We start with a 90-residue minibinder whose first strand lies along a strand of its target, the bacterial ribosomal RNA small subunit methyltransferase G.

Here is the target: MNQQLEKFLTSKGIILLTDQQDKLKRYKELILDASKSINLVSRGDLSRLEELHFADSLAPVNMIPADSKLADWGSGAGLPGIPLAVARPDIHVTLVESRQKKAAFLLRVIGELQPANLELFPDRGENLEKRFDLITVRAIGTIIEVLPVVVDHLEEKGGVLFYKGPGGRAELDEADLLIERYGLKSRMESLVLPCGEGRTYILLKRGPQALASQAFGGKKKRPV

And here is the starting design: MLEDFFSIYLYFSLKDGFIHIRVRARNKETGEVAYFEADIDPLNRVSIVSSKNAEEAGVSDDEILRYLVRFLNQDGGSGKYPAGKNSRRR

This is the structural model for those sequences.
């Protein structure tokens, strides 16, 4: 494992066992090999996969509740879904990816890493007949664009974790009314990755408001 | 093609060392749903393991197997995932 990545993870209280580190190394090799023929990550990122993409994927790992059913919406190369599944054997991750060449790559990763806690759904996420405790979203679109699509796939106390760049605060503010309409609460964490890039992780989660929303937003208001 | 008449959804995971495929096939006209389980063995051979409600939904093991082989090979790896010798015939 890259020393910059290891130092970063240690600073976040994330300790990976030798087997987990070996799986991430193998996953990196699979990305590099497949990138010779398909566009999985941007070309400029291939030399910094660990200090950028793996660090980014794992940075918010402690925000994920224990034993969560997690969907990685529009997973692409499997980021953040595969690093999360490797680091957290207690969660179950469904990779959602409709682009056929990317889904074929993800299937190869499943065969090579043989993870017990990973599933691939090679279709549009709207066609899932499952609900999740957490949905991760990275590099797909804005909060306003994506939240209405994914909210129907959340369990009652579920949440959406958005992986954003430095503009994430402004994007959260612009989505404030939409977030309130869905009865969600926001939590945000920002940091600088080992590669020097600033990142923002935005958790939008249901809470007791589902009950309160029913009491105030329903058609049966209190009599005057 | 089978997908003209059925909505077919696939879930790929690991089970007992094999890549395991759960298949959900909904007949677009009747709404009947068939379920199939399939495996990809260490030699990349694809076999149907079991089915449920296939006759009612109007879809056979062979039709699903051909769909899976076609799906798995669509990325220019023609023949990478052949049908297995132990495929159910009917």
């Amino acid at each position: 494992m890259n020393q910059q990545l290891e130092k970063f993870l240690t600073s976040k209280g994330i300790i990976l066992l030798t087997d987990q580190q070996d799986k991430l190394k193998r996953y990196k090799e699979l990305i590099l090999d497949a990138s010779k023929s398909i566009n999985l990550v941007s070309r400029g990122d291939l030399s910094r996969l660990e200090e950028l993409h793996f660090a980014d994927s794992l940075a918010p790992v402690n925000m994920i509740p224990a034993d969560s059913k997690l969907a990685d919406w529009g997973s692409g190369a499997g980021l953040p879904g595969i690093p999360l599944a490797v680091a957290r054997p207690d969660i179950h991750v469904t990779l959602v990816e409709s682009r056929q060449k990317k889904a074929a790559f993800l299937l190869r990763v499943i065969g090579e890493l043989q993870p017990a806690n990973l599933e691939l759904f090679p279709d549009r996420g709207e066609n899932l007949e499952k609900r999740f405790d957490l949905i991760t979203v990275r590099a797909i679109g804005t909060i306003i664009e994506v939240l209405p699509v994914v909210v129907d796939h959340l369990e009652e106390k579920g949440g959406v974790l958005f992986y954003k760049g430095p503009g994430g605060r402004a994007e959260l503010d612009e989505a404030d009314l939409l977030i309130e309409r869905y009865g969600l609460k926001s939590r945000m964490e920002s940091l600088v990755l080992p590669c020097g890039e600033g990142r923002t992780y935005i958790l939008l989660k249901r809470g007791p408001q589902a009950l309160a929303s029913q009491a105030f937003g329903g058609k049966k208001k209190r009599p005057v | 093609m089978l997908e003209d008449f059925f909505s077919i959804y696939l879930y790929f995971s690991l089970k007992d060392g094999f890549i395991h495929i759960r298949v959900r096939a909904r007949n677009k006209e009747t709404g009947e749903v068939a379920y199939f389980e399939a495996d990809i063995d260490p030699l990349n051979r694809v076999s149907i393991v079991s089915s449920k409600n296939a006759e009612e939904a109007g879809v056979s093991d062979d039709e699903i197997l051909r769909y899976l082989v076609r799906f798995l090979n669509q990325d220019g790896g023609s023949g990478k995932y052949p049908a297995g010798k132990n495929s159910r015939r009917r």

Binder F12 joins the two strands through a backbone hydrogen bond to target L120. Around it, binder Y9, L10, Y11 and I19 cover a nonpolar patch that includes target L107, F121 and P122, while binder R22 and R24 form salt bridges with target E119 and E129. All structures and effects on binding here come from a computer model's assessment of the interface, not from measurement. Each step makes one or two swaps in the parent, the best binder so far.

We begin with R22K, and predicted affinity is essentially unchanged, so the parent stays. The arginine pairs with target E119 but also sits near the positive target K130; lysine holds no lasting contact. Losing an attraction and a repulsion together may even out.

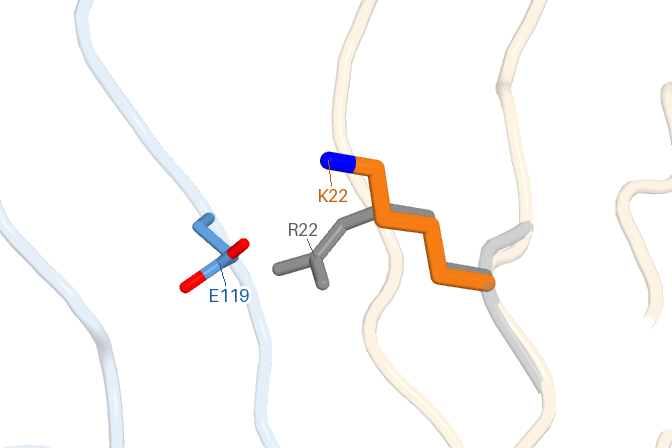
R22K beside target E119, with the old side chain gray, the new one orange and target residues blue. These views use one predicted model apiece and draw its polar contacts as dashes; the discussion ignores those that don't recur across predictions.

Next, F12L with R22M is predicted to be very damaging. In the parent, F12 rests against target L107, L120 and P122, and R22 reaches target E119. The variant cannot be placed reliably, so contacts cannot tell us which swap matters.

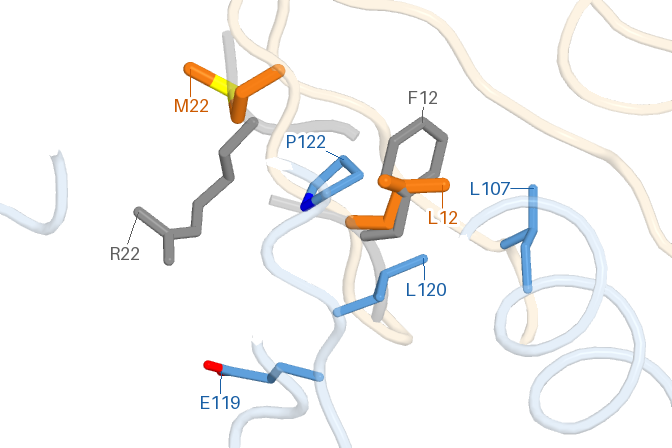
F12L and R22M with target L107, E119, L120 and P122.

Now take Y9L with F12L: predicted affinity increases, and this becomes the parent. Binder position 9 keeps target F121 and trades D123 and N127 for E129. Binder L12 retains target L107, P122 and the backbone bond, and binder Y11 gains target K130. Smaller nonpolar side chains may let the strand settle better, though neither swap earns the credit alone. F12L was also in the previous pair, so its company evidently matters.

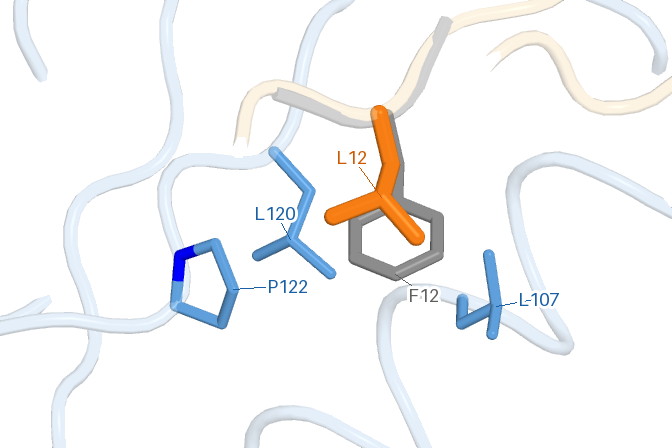
F12L with target L107, L120 and P122.

With L12M and I19N, predicted affinity decreases sharply. The binder sits differently: M12 touches target L107 and G111 but lacks the backbone bond to L120. Where binder I19 lay against target L107 and I110, asparagine only grazes G111. A polar amide probably suits this surface poorly, although the methionine may contribute.

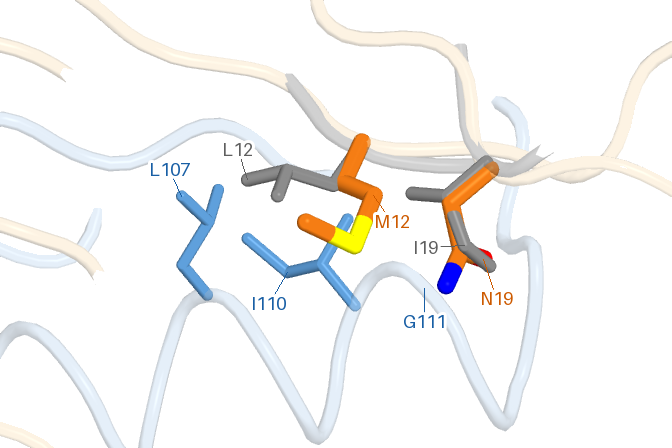
L12M and I19N with target L107, I110 and G111, the old binder overlaid on the variant's pose.

I19Y, on its own, is predicted to be severely damaging. Isoleucine fits against target L107 and I110, whereas the tyrosine variant has no dependable placement. Its ring may be too bulky beside that helix.

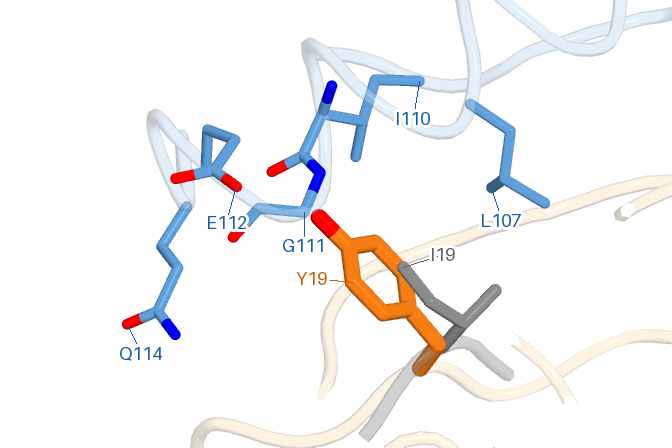
I19Y with target L107, I110, G111, E112 and Q114.

Pairing R26K with L72R brings a large decrease in predicted affinity. Binder R26 only brushes target E129, as binder L72 does target L107, and the variant's position is uncertain. Such light contacts explain little; perhaps a charge at 72 disturbs the binder's own helix packing.

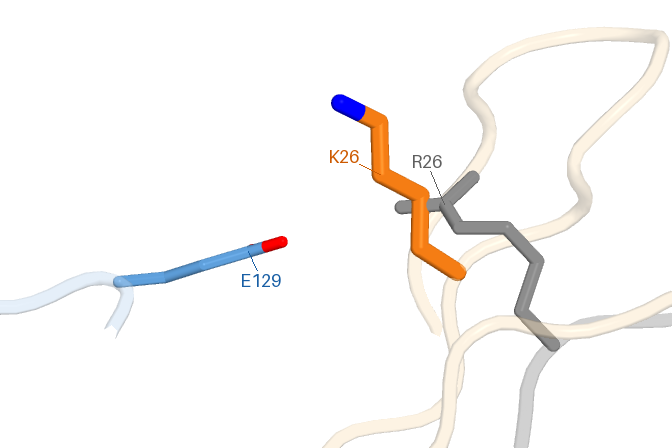
R26K beside target E129.

Then comes Y11V, and predicted affinity falls steeply. The tyrosine spans target E119, F121, L128 and K130 and hydrogen-bonds to the backbone of E129. With valine, no convincing complex emerges, presumably because so short a side chain cannot cover that stretch.

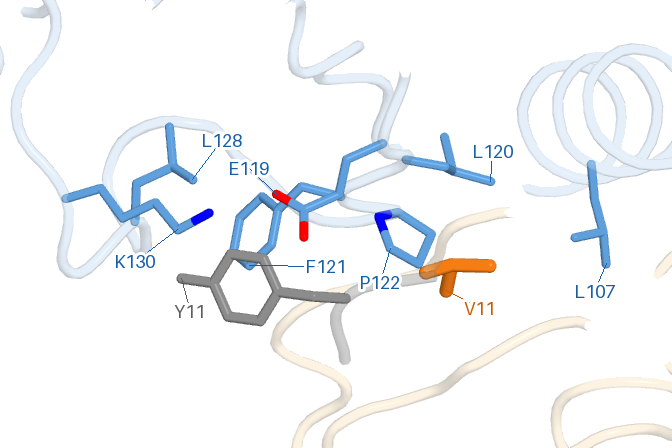
Y11V overlaid on the parent's pose, with target residues including E119, F121, L128 and K130.

L72V is predicted to be highly damaging. Leucine's faint touch on target L107 disappears, which hardly accounts for so large an effect. This leucine may instead support the binder's fold, which would also fit the arginine result.

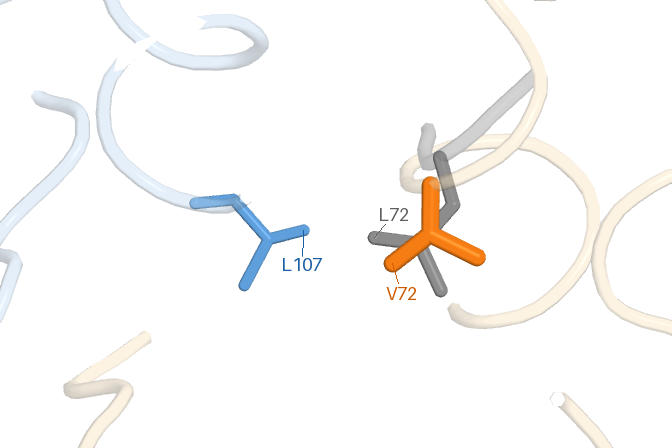
L72V beside target L107.

Our next swap, R24K, is predicted to be tolerated, with no gain to carry forward. Both side chains lie against target E129 and form a salt bridge with it, suggesting that either positive charge serves.

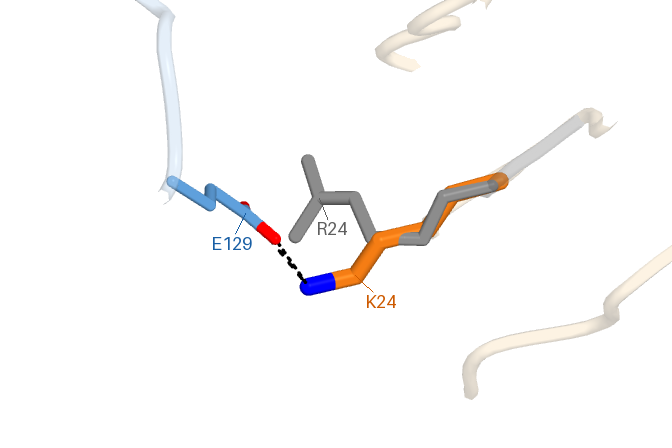
R24K beside target E129.

Turning to L14W, we have a swap predicted to be advantageous, and it joins the parent. Leucine touches target Q114; tryptophan reaches G111 as well. Glycine leaves an open spot on a helix, which a broad ring plausibly covers well. Elsewhere, binder R26 gains a salt bridge with target E129, while binder Y11 loses its hydrogen bond to that residue's backbone.

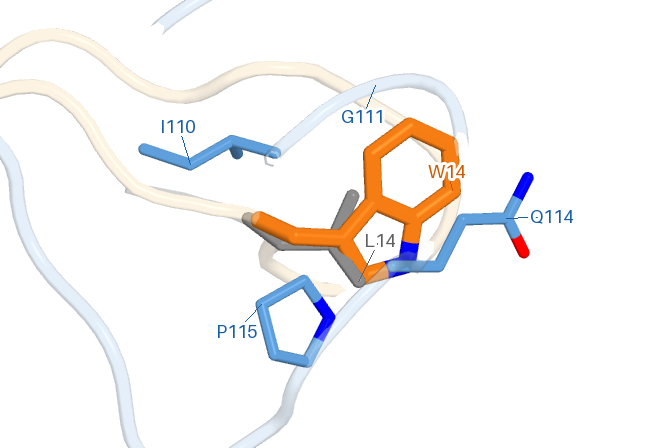
L14W with target I110, G111, Q114 and P115.

When L10A comes with L12K, predicted affinity decreases greatly. Both leucines lean on target P122, and binder L12 also meets target L107. The variant finds no trustworthy pose. Trimming one nonpolar contact and putting a charge into another could each be responsible.

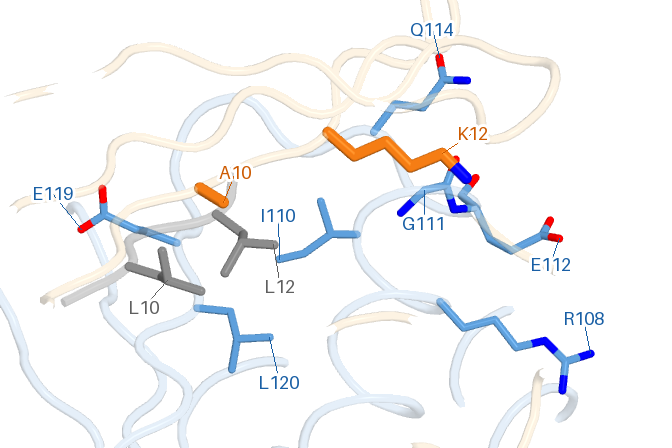
L10A and L12K overlaid on the parent's pose, with target residues including I110, G111, E119 and L120.

Q74N leaves predicted affinity about level, and we keep the parent. In this binder loop, the shorter amide still touches and hydrogen-bonds to target Q100, so the exact length seems unimportant.

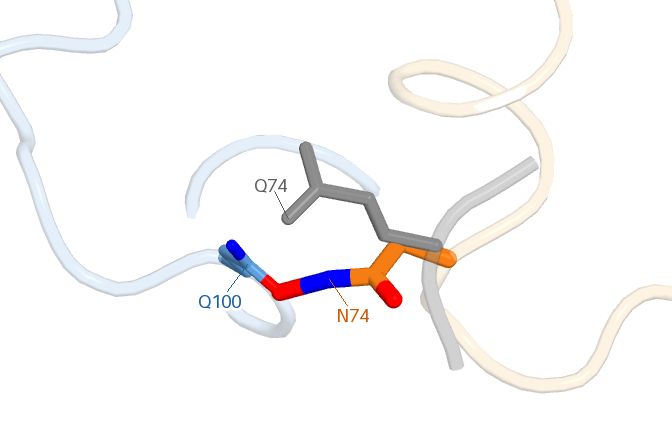
Q74N beside target Q100.

The combination of L9D and R22F is predicted to be damaging. Binder L9 contacts target F121, N127 and E129; aspartate keeps F121 but brings negative charge near D123 and E129. Phenylalanine at binder position 22 gives up the salt bridge to target E119. Either change could sit badly with this acidic surface.

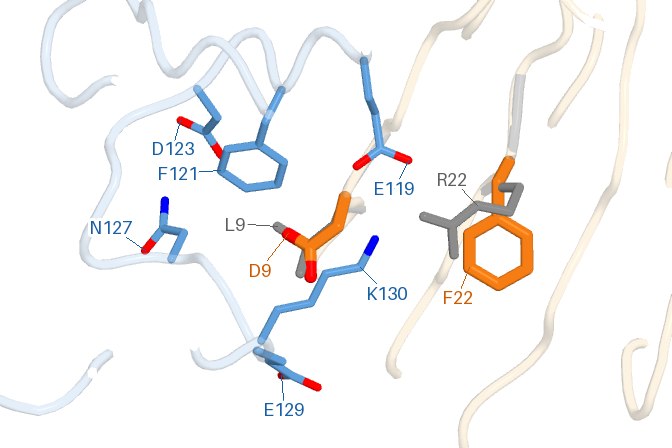
L9D and R22F with target E119, F121, D123, N127, E129 and K130.

For S13I, predicted affinity drops a long way. Isoleucine touches target E119 just as serine does, but the neighbours suffer: binder W14 and I19 both lose target G111, and binder R22 loses its salt bridge. The larger, branched side chain may be nudging them out of place.

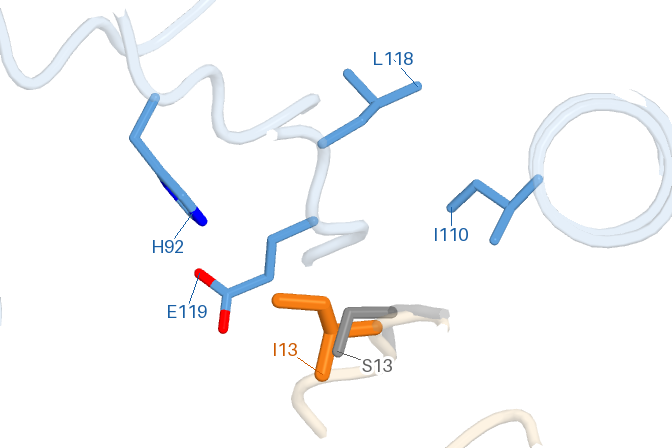
S13I with target H92, I110, L118 and E119.

Together, I19F and R24K are predicted to be strongly damaging. Phenylalanine keeps isoleucine's contacts with target L107 and G111 and adds I110, while lysine preserves the bridge to target E129, so the contacts offer no explanation. Since R24K alone is tolerated in an earlier parent, suspicion falls on the ring at 19, as with tyrosine.

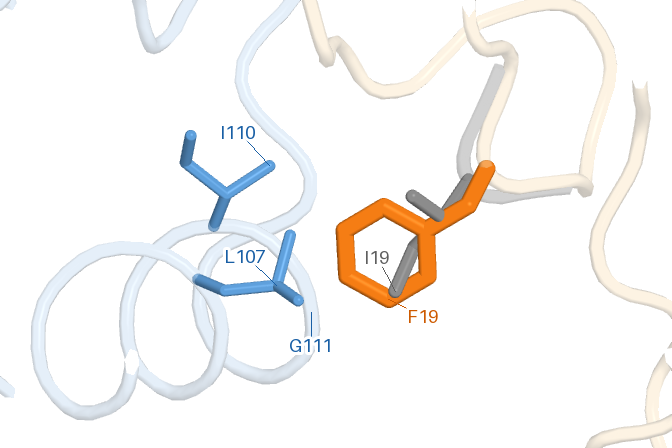
I19F with target L107, I110 and G111.

Make the swaps L10P and Q74P, and predicted affinity decreases. The prolines still touch target P122 and Q100 respectively, but the hydrogen bond to Q100 goes, as does the bridge from binder R26 to target E129. Proline may also strain the strand; we cannot separate these effects.

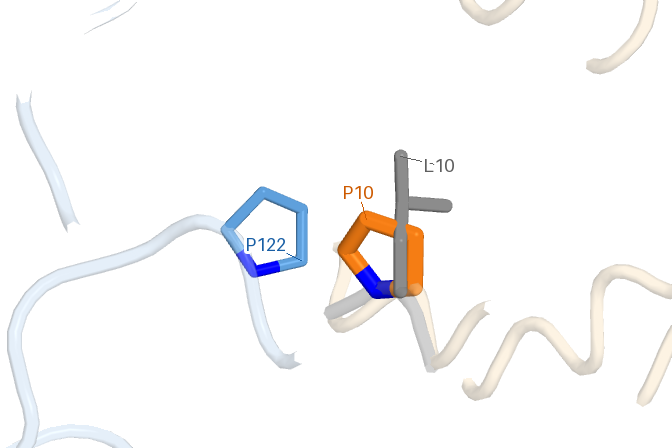
L10P beside target P122.

L12V is predicted to be tolerated, and the parent is retained. Valine keeps target L107 and the backbone bond while exchanging contact with P122 for L120. Binder Y81 picks up target L107, and binder S13 and R24 stop nestling against target E119 and E129. These small shifts apparently balance.

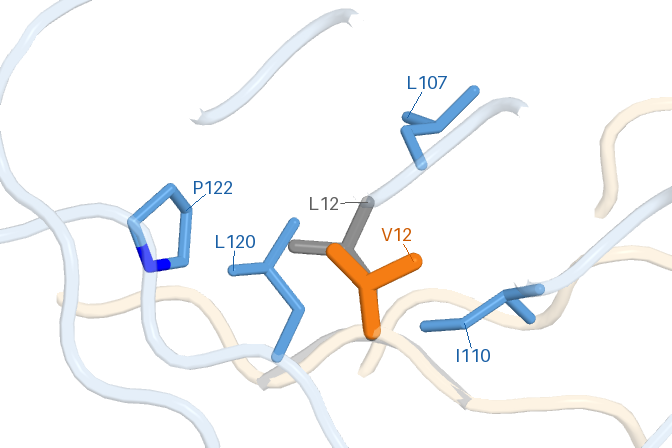
L12V with target L107, I110, L120 and P122.

The best design overall therefore carries Y9L, F12L and L14W, with a confidently modelled interface and predicted affinity far above the start.

Here is its sequence: MLEDFFSILLYLSWKDGFIHIRVRARNKETGEVAYFEADIDPLNRVSIVSSKNAEEAGVSDDEILRYLVRFLNQDGGSGKYPAGKNSRRR

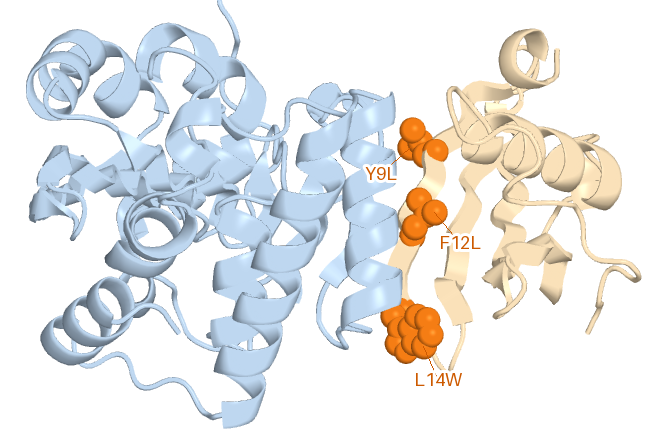
The whole final complex, with the target pale blue, the binder pale orange and the side chains changed by Y9L, F12L and L14W as orange spheres.

So what does this target want from a binder? The predictions favor a strand paired with target L120, with leucine or valine at binder position 12 and leucines at 9 and 10 over target F121 and P122. They favor broad rings at binder positions 11 and 14, tyrosine and tryptophan respectively, but a small serine at 13 and isoleucine at 19, facing the target helix. Around the edge, either arginine or lysine at binder position 24 suits target E129, either amide at 74 suits target Q100, and binder L72 is best left alone.

They argue against shrinking binder Y11, adding branched bulk at 13, or placing a ring at 19. Less firmly, because the evidence comes from paired swaps, they also disfavor a polar side chain at 19, a positive charge at 12 or 72, a negative charge at 9, and prolines at 10 and 74.